Scientist: What stands out on this target is a tyrosine on a helical face, set among acidic and lysine side chains. What is the protein, and what is the binder?

Colleague: The target is a DUF4142 domain-containing protein from Flavobacterium, and the binder is a nanobody. Structures and outcomes alike are computed here; no assay stands behind any of them. Numbering runs straight along each chain, not by an antibody scheme.

Scientist: Here are the starting sequences.
Target: MLLGAALITMTLGATSCKDNKETDPTEVAEEQNEAKFEDTNEAKEEDAEYFVFAADLNMKEIELAKLAQQKSTNAEVRAFAEILFNDHTKAMEDLKKNAELKNISLPTALSEDGKEVYDKLSKEKTEDFDKKYVDMMVDGHEEAVKKMEKASEEANDEEIKMWAADMLPTLKTHYNEAVRLQDLIKEMK
Starting nanobody: DVQLVESGGGLVQPGGSLRLSCAASGRPLKRYMTGWFRQAPGKEREFVVAIDVFDNTSDAVSLEGRFTISRDNAKNTVYLQINSLRPEDTAVYYCASTRGYIDKREFEEGDFDYWGQGTLVTVSS

Colleague: That tyrosine is Tyr175 of the target. In the starting model, the binder's Val53 and Phe54 in CDR2 pack against it, and Arg31 in CDR1 hydrogen-bonds to it. Around it, the binder's Arg27, Lys30 and Arg99 pair with target acids, while Asp55 pairs with the target's Lys146. This design is the first incumbent.

Scientist: The first round is M33L, in CDR1. How does it do?

Colleague: It scores far below the incumbent, which stays. Met33 has no steady contact with the target, and with Leu33 the model finds no placement it trusts. The contacts don't explain so large a drop.

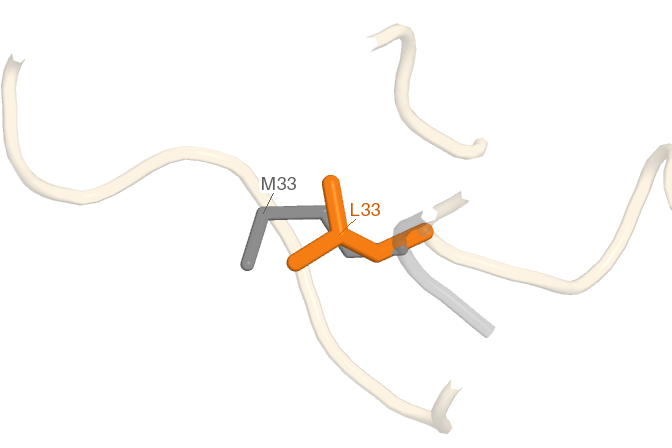
M33L in close-up, old side chain gray and new one orange, with no target residue near enough to be drawn. Only one of the repeated predictions is pictured each time, with dashes for its possible hydrogen bonds; only those that persist from model to model count as bonds in the text.

Scientist: Next come D55Q in CDR2 and Y101D in CDR3, together.

Colleague: Predicted binding is far weaker, so the incumbent stays. Asp55 had a salt bridge with the target's Lys146. Tyr101 packed on Lys172, hydrogen-bonded to it, and made a backbone hydrogen bond to Asn176. The variant has no reliable pose. Glutamine's lack of charge and the loss of an aromatic ring may both matter, but the pair can't be separated.

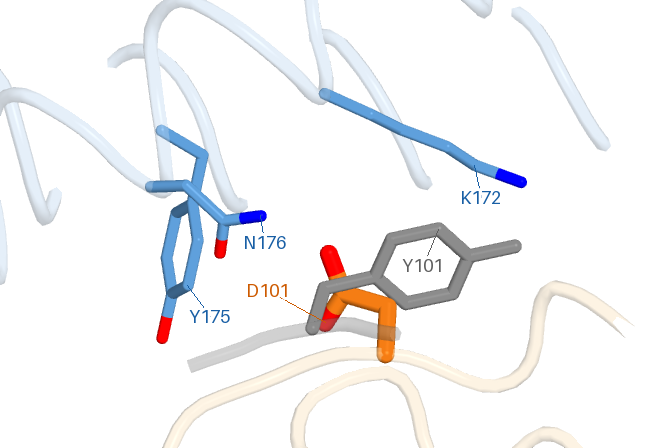
Y101D laid onto the earlier design's pose, with the target's Lys172, Tyr175 and Asn176.

Scientist: Then T98V and K104R, both in CDR3.

Colleague: This pair scores above the incumbent and replaces it. Neither position touches the target steadily before or after, so the contacts give no reason, and the credit belongs to the pair.

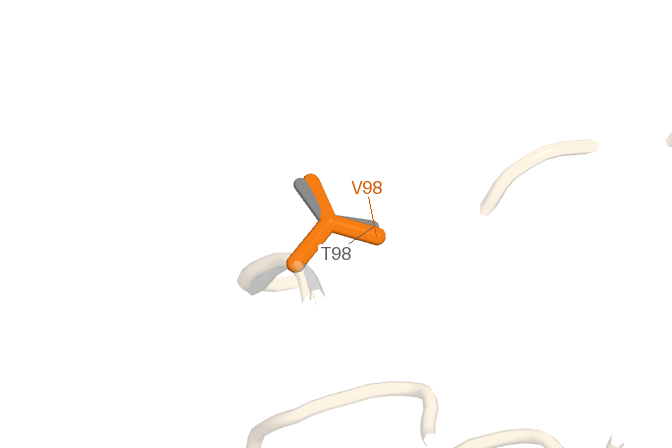
T98V in close-up, with no target residue near enough to be drawn.

Scientist: With Val98 and Arg104 in place, what about E108R, also in CDR3?

Colleague: It comes out level with the incumbent, which is kept. The mutation reverses a charge, but neither side chain has a steady target contact, which may be why little changes.

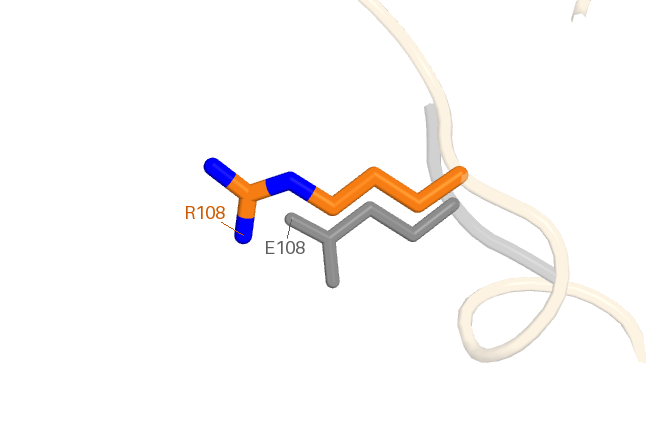
E108R in close-up, with no target residue near enough to be drawn.

Scientist: Now F54E, in CDR2, near Tyr175.

Colleague: Predicted binding is far weaker, and the incumbent stays. Phe54 packs on the target's Glu142, Val145, Lys172 and Tyr175; with Glu54 the model can't settle on a pose. A likely reason is that a charged side chain can't replace the ring's greasy packing, and it brings negative charge towards Glu142.

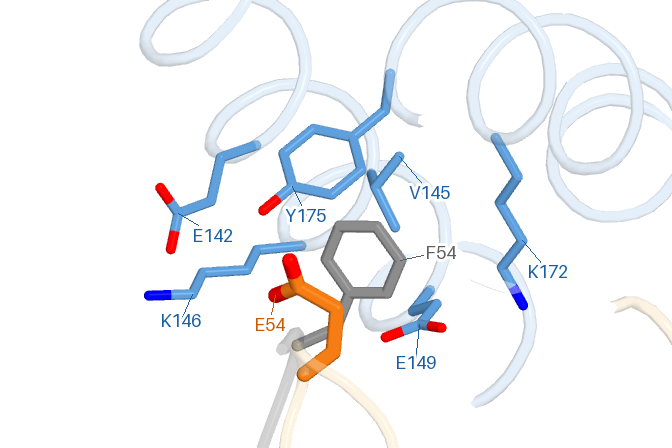
F54E in close-up, with the target's Glu142, Val145, Lys146, Glu149, Lys172 and Tyr175.

Scientist: The next round combines D55L and N56P in CDR2 with R99M in CDR3.

Colleague: It falls far below the incumbent, which remains. Asp55 paired with Lys146, and Asn56 hydrogen-bonded to Glu149. Arg99 packed on Val179 and Asp183, bridged to Asp183 and hydrogen-bonded to Gln182. No dependable pose survives. Losing charge at both 55 and 99 probably hurts, though the round can't apportion blame.

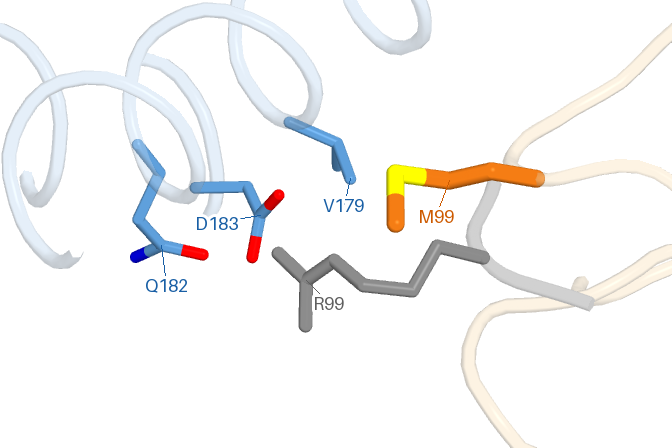
R99M in close-up, with the target's Val179, Gln182 and Asp183.

Scientist: And D55G with N56D in CDR2, plus G100K in CDR3?

Colleague: Far weaker in the prediction, so the incumbent stands. Gly55 has no steady contact where Asp55 held Lys146. Asp56 replaces a hydrogen bond to Glu149 with negative charge near Glu149 and Glu153. Gly100 brushed Tyr175, Asn176 and Val179; Lys100 only grazes Asn176. Arg27's bridge to Asp183 and Arg31's hydrogen bond to Tyr175 also go. Repulsion at 56 is a plausible contributor, not an isolated one.

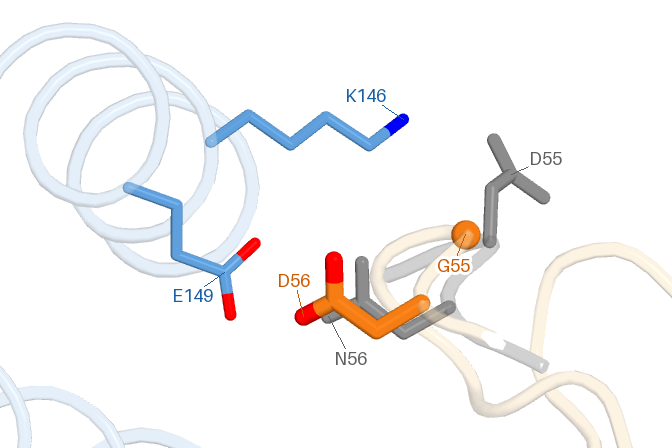
N56D and D55G in close-up, with the target's Lys146 and Glu149.

Scientist: M33L returns, this time with R105K and F107Y in CDR3.

Colleague: The trio scores above the incumbent and takes its place. None of these residues, old or new, contacts the target steadily, so the interface offers no explanation. M33L did badly alone in the original design, but here both its partners and its background differ.

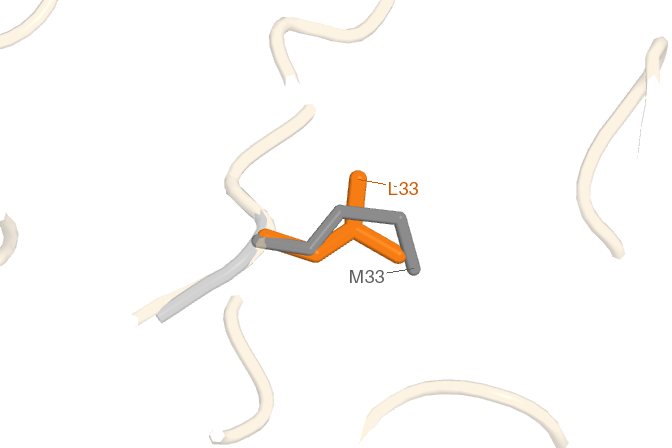
M33L in close-up, with no target residue near enough to be drawn.

Scientist: On this new incumbent, what does D55W do by itself?

Colleague: Predicted binding is weaker, and the incumbent is retained. Asp55's bridge to Lys146 gives way to a glancing touch from Trp55, and Lys30 loses its bridge to Glu142. The simplest inference is that a large neutral ring can't replace a negative charge beside a lysine.

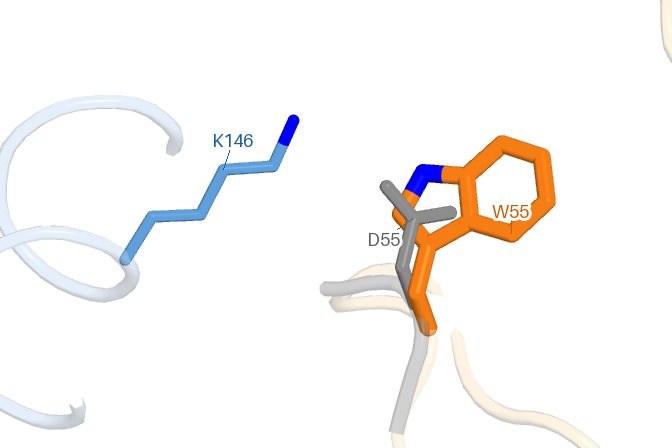
D55W in close-up, with the target's Lys146.

Scientist: Then F54W, D55Q and R99E together.

Colleague: The triple lands far below the incumbent, which stays. Trp54 still packs on Val145, Lys172 and Tyr175, adds Lys146, and hydrogen-bonds to the backbone of Glu142. But Gln55 has no steady contact, and Glu99 keeps only its packing on Val179 while sitting near the like-charged Asp183. Lys30's bridge to Glu142 and the hydrogen bonds from Arg31 to Tyr175 and Tyr101 to Lys172 disappear. Reversed charge at 99 is a reasonable suspect among several.

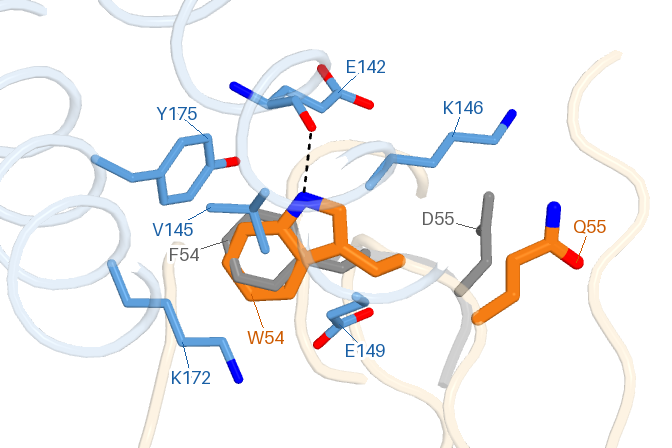
F54W and D55Q in close-up, with the target's Glu142, Val145, Lys146, Glu149, Lys172 and Tyr175.

Scientist: What about D55I alone?

Colleague: Far weaker, by the prediction, and the incumbent holds. Ile55 merely brushes Lys146, Lys30 again loses Glu142, and Arg27 now sits close to the like-charged Lys186. As with tryptophan, the missing negative charge is the likeliest cause.

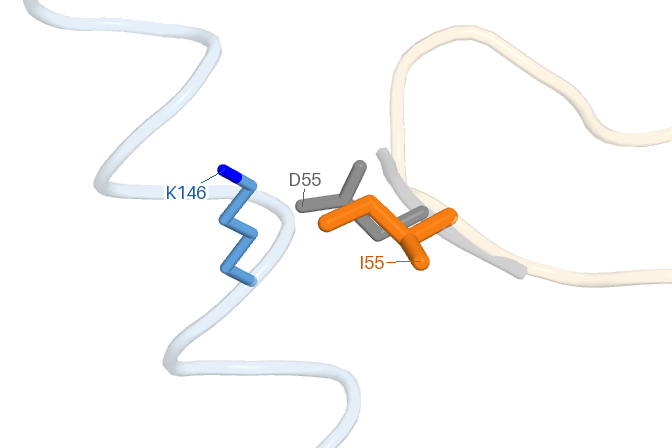
D55I in close-up, with the target's Lys146.

Scientist: Next, K30N in CDR1, V53I in CDR2 and R99S in CDR3.

Colleague: This set scores far below the incumbent, which is unchanged. Lys30 bridged to Glu142, Val53 packed on Tyr175, and Arg99 reached Val179, Gln182 and Asp183. The variant gives no trustworthy pose. Removing positive charge opposite acids may be to blame, but the mutations aren't tested apart.

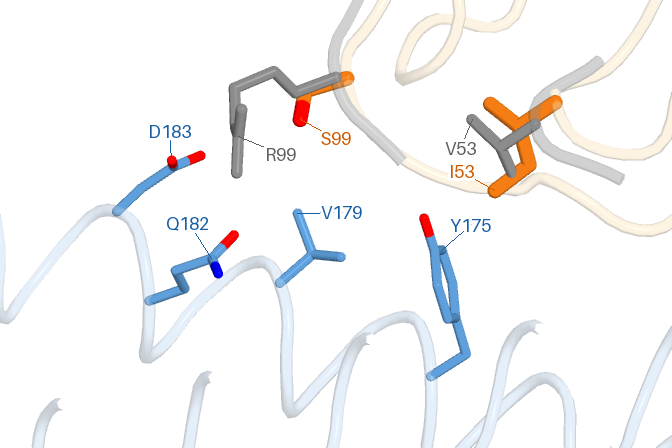
R99S and V53I in close-up, with the target's Tyr175, Val179, Gln182 and Asp183.

Scientist: And R31N in CDR1 with Y101F in CDR3?

Colleague: No real change in predicted binding, so the incumbent is kept. Arg31 packed on Val138, bridged to Asp139 and Glu142, and hydrogen-bonded to Tyr175; Asn31 keeps only that hydrogen bond. Phe101 loses the one to Lys172 but keeps its packing there and the backbone hydrogen bond to Asn176. Elsewhere, Lys30 gains a bridge to Asp139 and Arg27 packs on Lys186. Those gains may offset the losses.

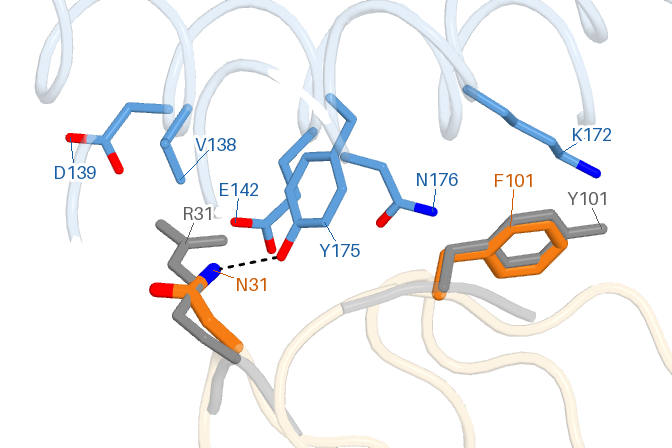
R31N and Y101F in close-up, with the target's Val138, Asp139, Glu142, Lys172, Tyr175 and Asn176.

Scientist: F54M and N56D, both in CDR2?

Colleague: They score far below the incumbent, which stays. Phe54's packing and Asn56's hydrogen bond to Glu149 have no reliable replacement, since the model finds no convincing pose. Methionine is greasy but not aromatic, and Asp56 puts negative charge near Glu149; either could contribute.

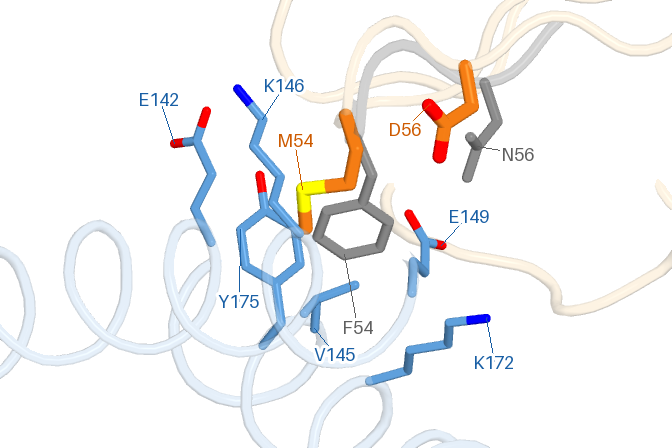
F54M and N56D in close-up, with the target's Glu142, Val145, Lys146, Glu149, Lys172 and Tyr175.

Scientist: F54W on its own, then.

Colleague: Predicted binding is again far weaker, and the incumbent remains. Trp54 keeps all of Phe54's packing and adds a hydrogen bond to the backbone of Glu142. Yet Lys30 loses its bridge to Glu142 and Asp55 its bridge to Lys146. Tryptophan's extra bulk may disturb these neighbours.

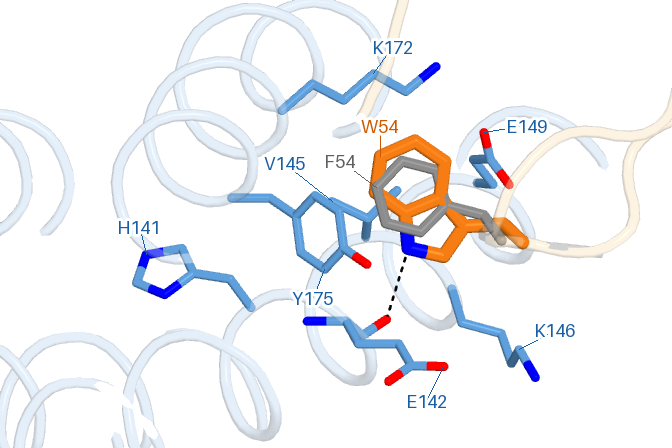
F54W in close-up, with the target's His141, Glu142, Val145, Lys146, Glu149, Lys172 and Tyr175.

Scientist: Now R31T, in CDR1.

Colleague: It scores above the incumbent and becomes the new one. Thr31 only skims Val138 and Tyr175, giving up Arg31's bridges to Asp139 and Glu142. Meanwhile Asp55 also packs on Lys146, and Arg99 gains a hydrogen bond to the backbone of Val179 while losing its packing on Asp183. Why the balance improves isn't clear from the contacts, but arginine's charge seems dispensable here.

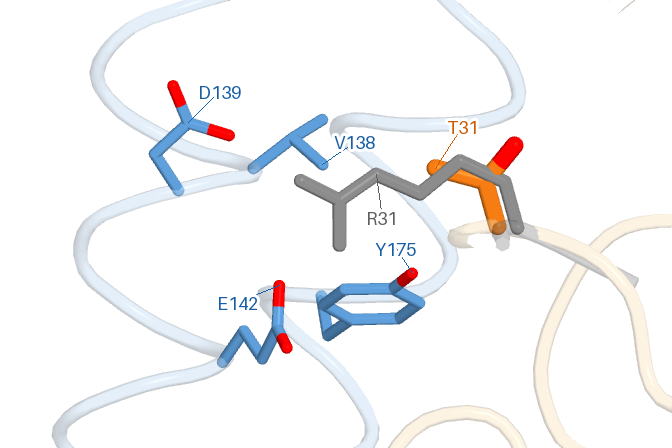
R31T in close-up, with the target's Val138, Asp139, Glu142 and Tyr175.

Scientist: And T31P, at the same position?

Colleague: Far below the incumbent, so Thr31 stays. Pro31 just touches Tyr175. Asp55's packing on Lys146 and Arg99's hydrogen bond to Val179 vanish, while Arg99 packs on Asp183 again. These shifts look too small to explain the drop; proline's rigid ring may not suit this loop.

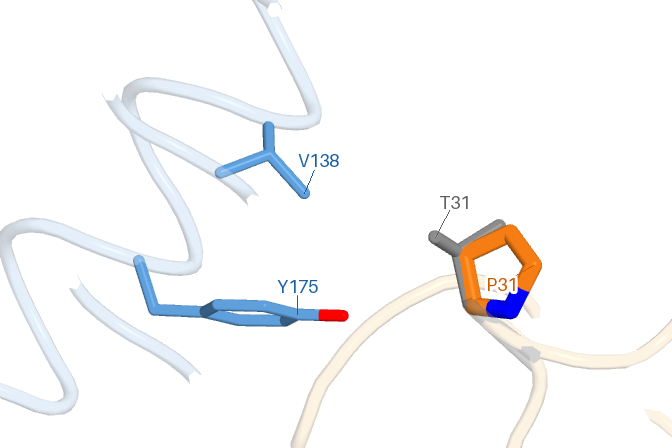
T31P in close-up, with the target's Val138 and Tyr175.

Scientist: Which design is best overall, then?

Colleague: The R31T design, which also carries T98V, K104R, M33L, R105K and F107Y. Its predicted binding is far stronger than the start's, with a confidently modelled interface.
Final nanobody: DVQLVESGGGLVQPGGSLRLSCAASGRPLKTYLTGWFRQAPGKEREFVVAIDVFDNTSDAVSLEGRFTISRDNAKNTVYLQINSLRPEDTAVYYCASVRGYIDRKEYEEGDFDYWGQGTLVTVSS

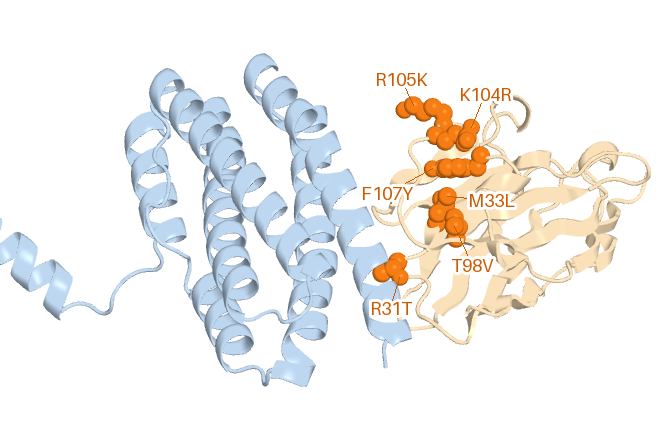
The whole final complex, target pale blue and binder pale orange, with side chains that differ from the start as orange spheres.

Scientist: So what does this target want from a binder?

Colleague: The predictions favor phenylalanine at 54, packed against Val145, Lys172 and Tyr175. Glutamate and tryptophan each fail there alone, so both charge and extra bulk are best avoided. They favor aspartate at 55, facing Lys146; tryptophan and isoleucine each lose that pairing and score lower.

Other advice is less certain. Arg99 suits Asp183 and Gln182, but its replacements were only tried in company. The same goes for Lys30 opposite Glu142, Val53 against Tyr175, and Asn56 beside Glu149, where added negative charge looks risky. Arg27, facing Asp183, was never varied. At 101, an aromatic ring against Lys172 seems wise: phenylalanine appears in a pair that holds level, aspartate in one that fails.

At 31, small, polar threonine is favored over arginine, and proline is to be avoided. Finally, positions without target contacts still matter: changes at 33, 98, 104, 105 and 107 came in sets that raised the score, for reasons the interface doesn't show.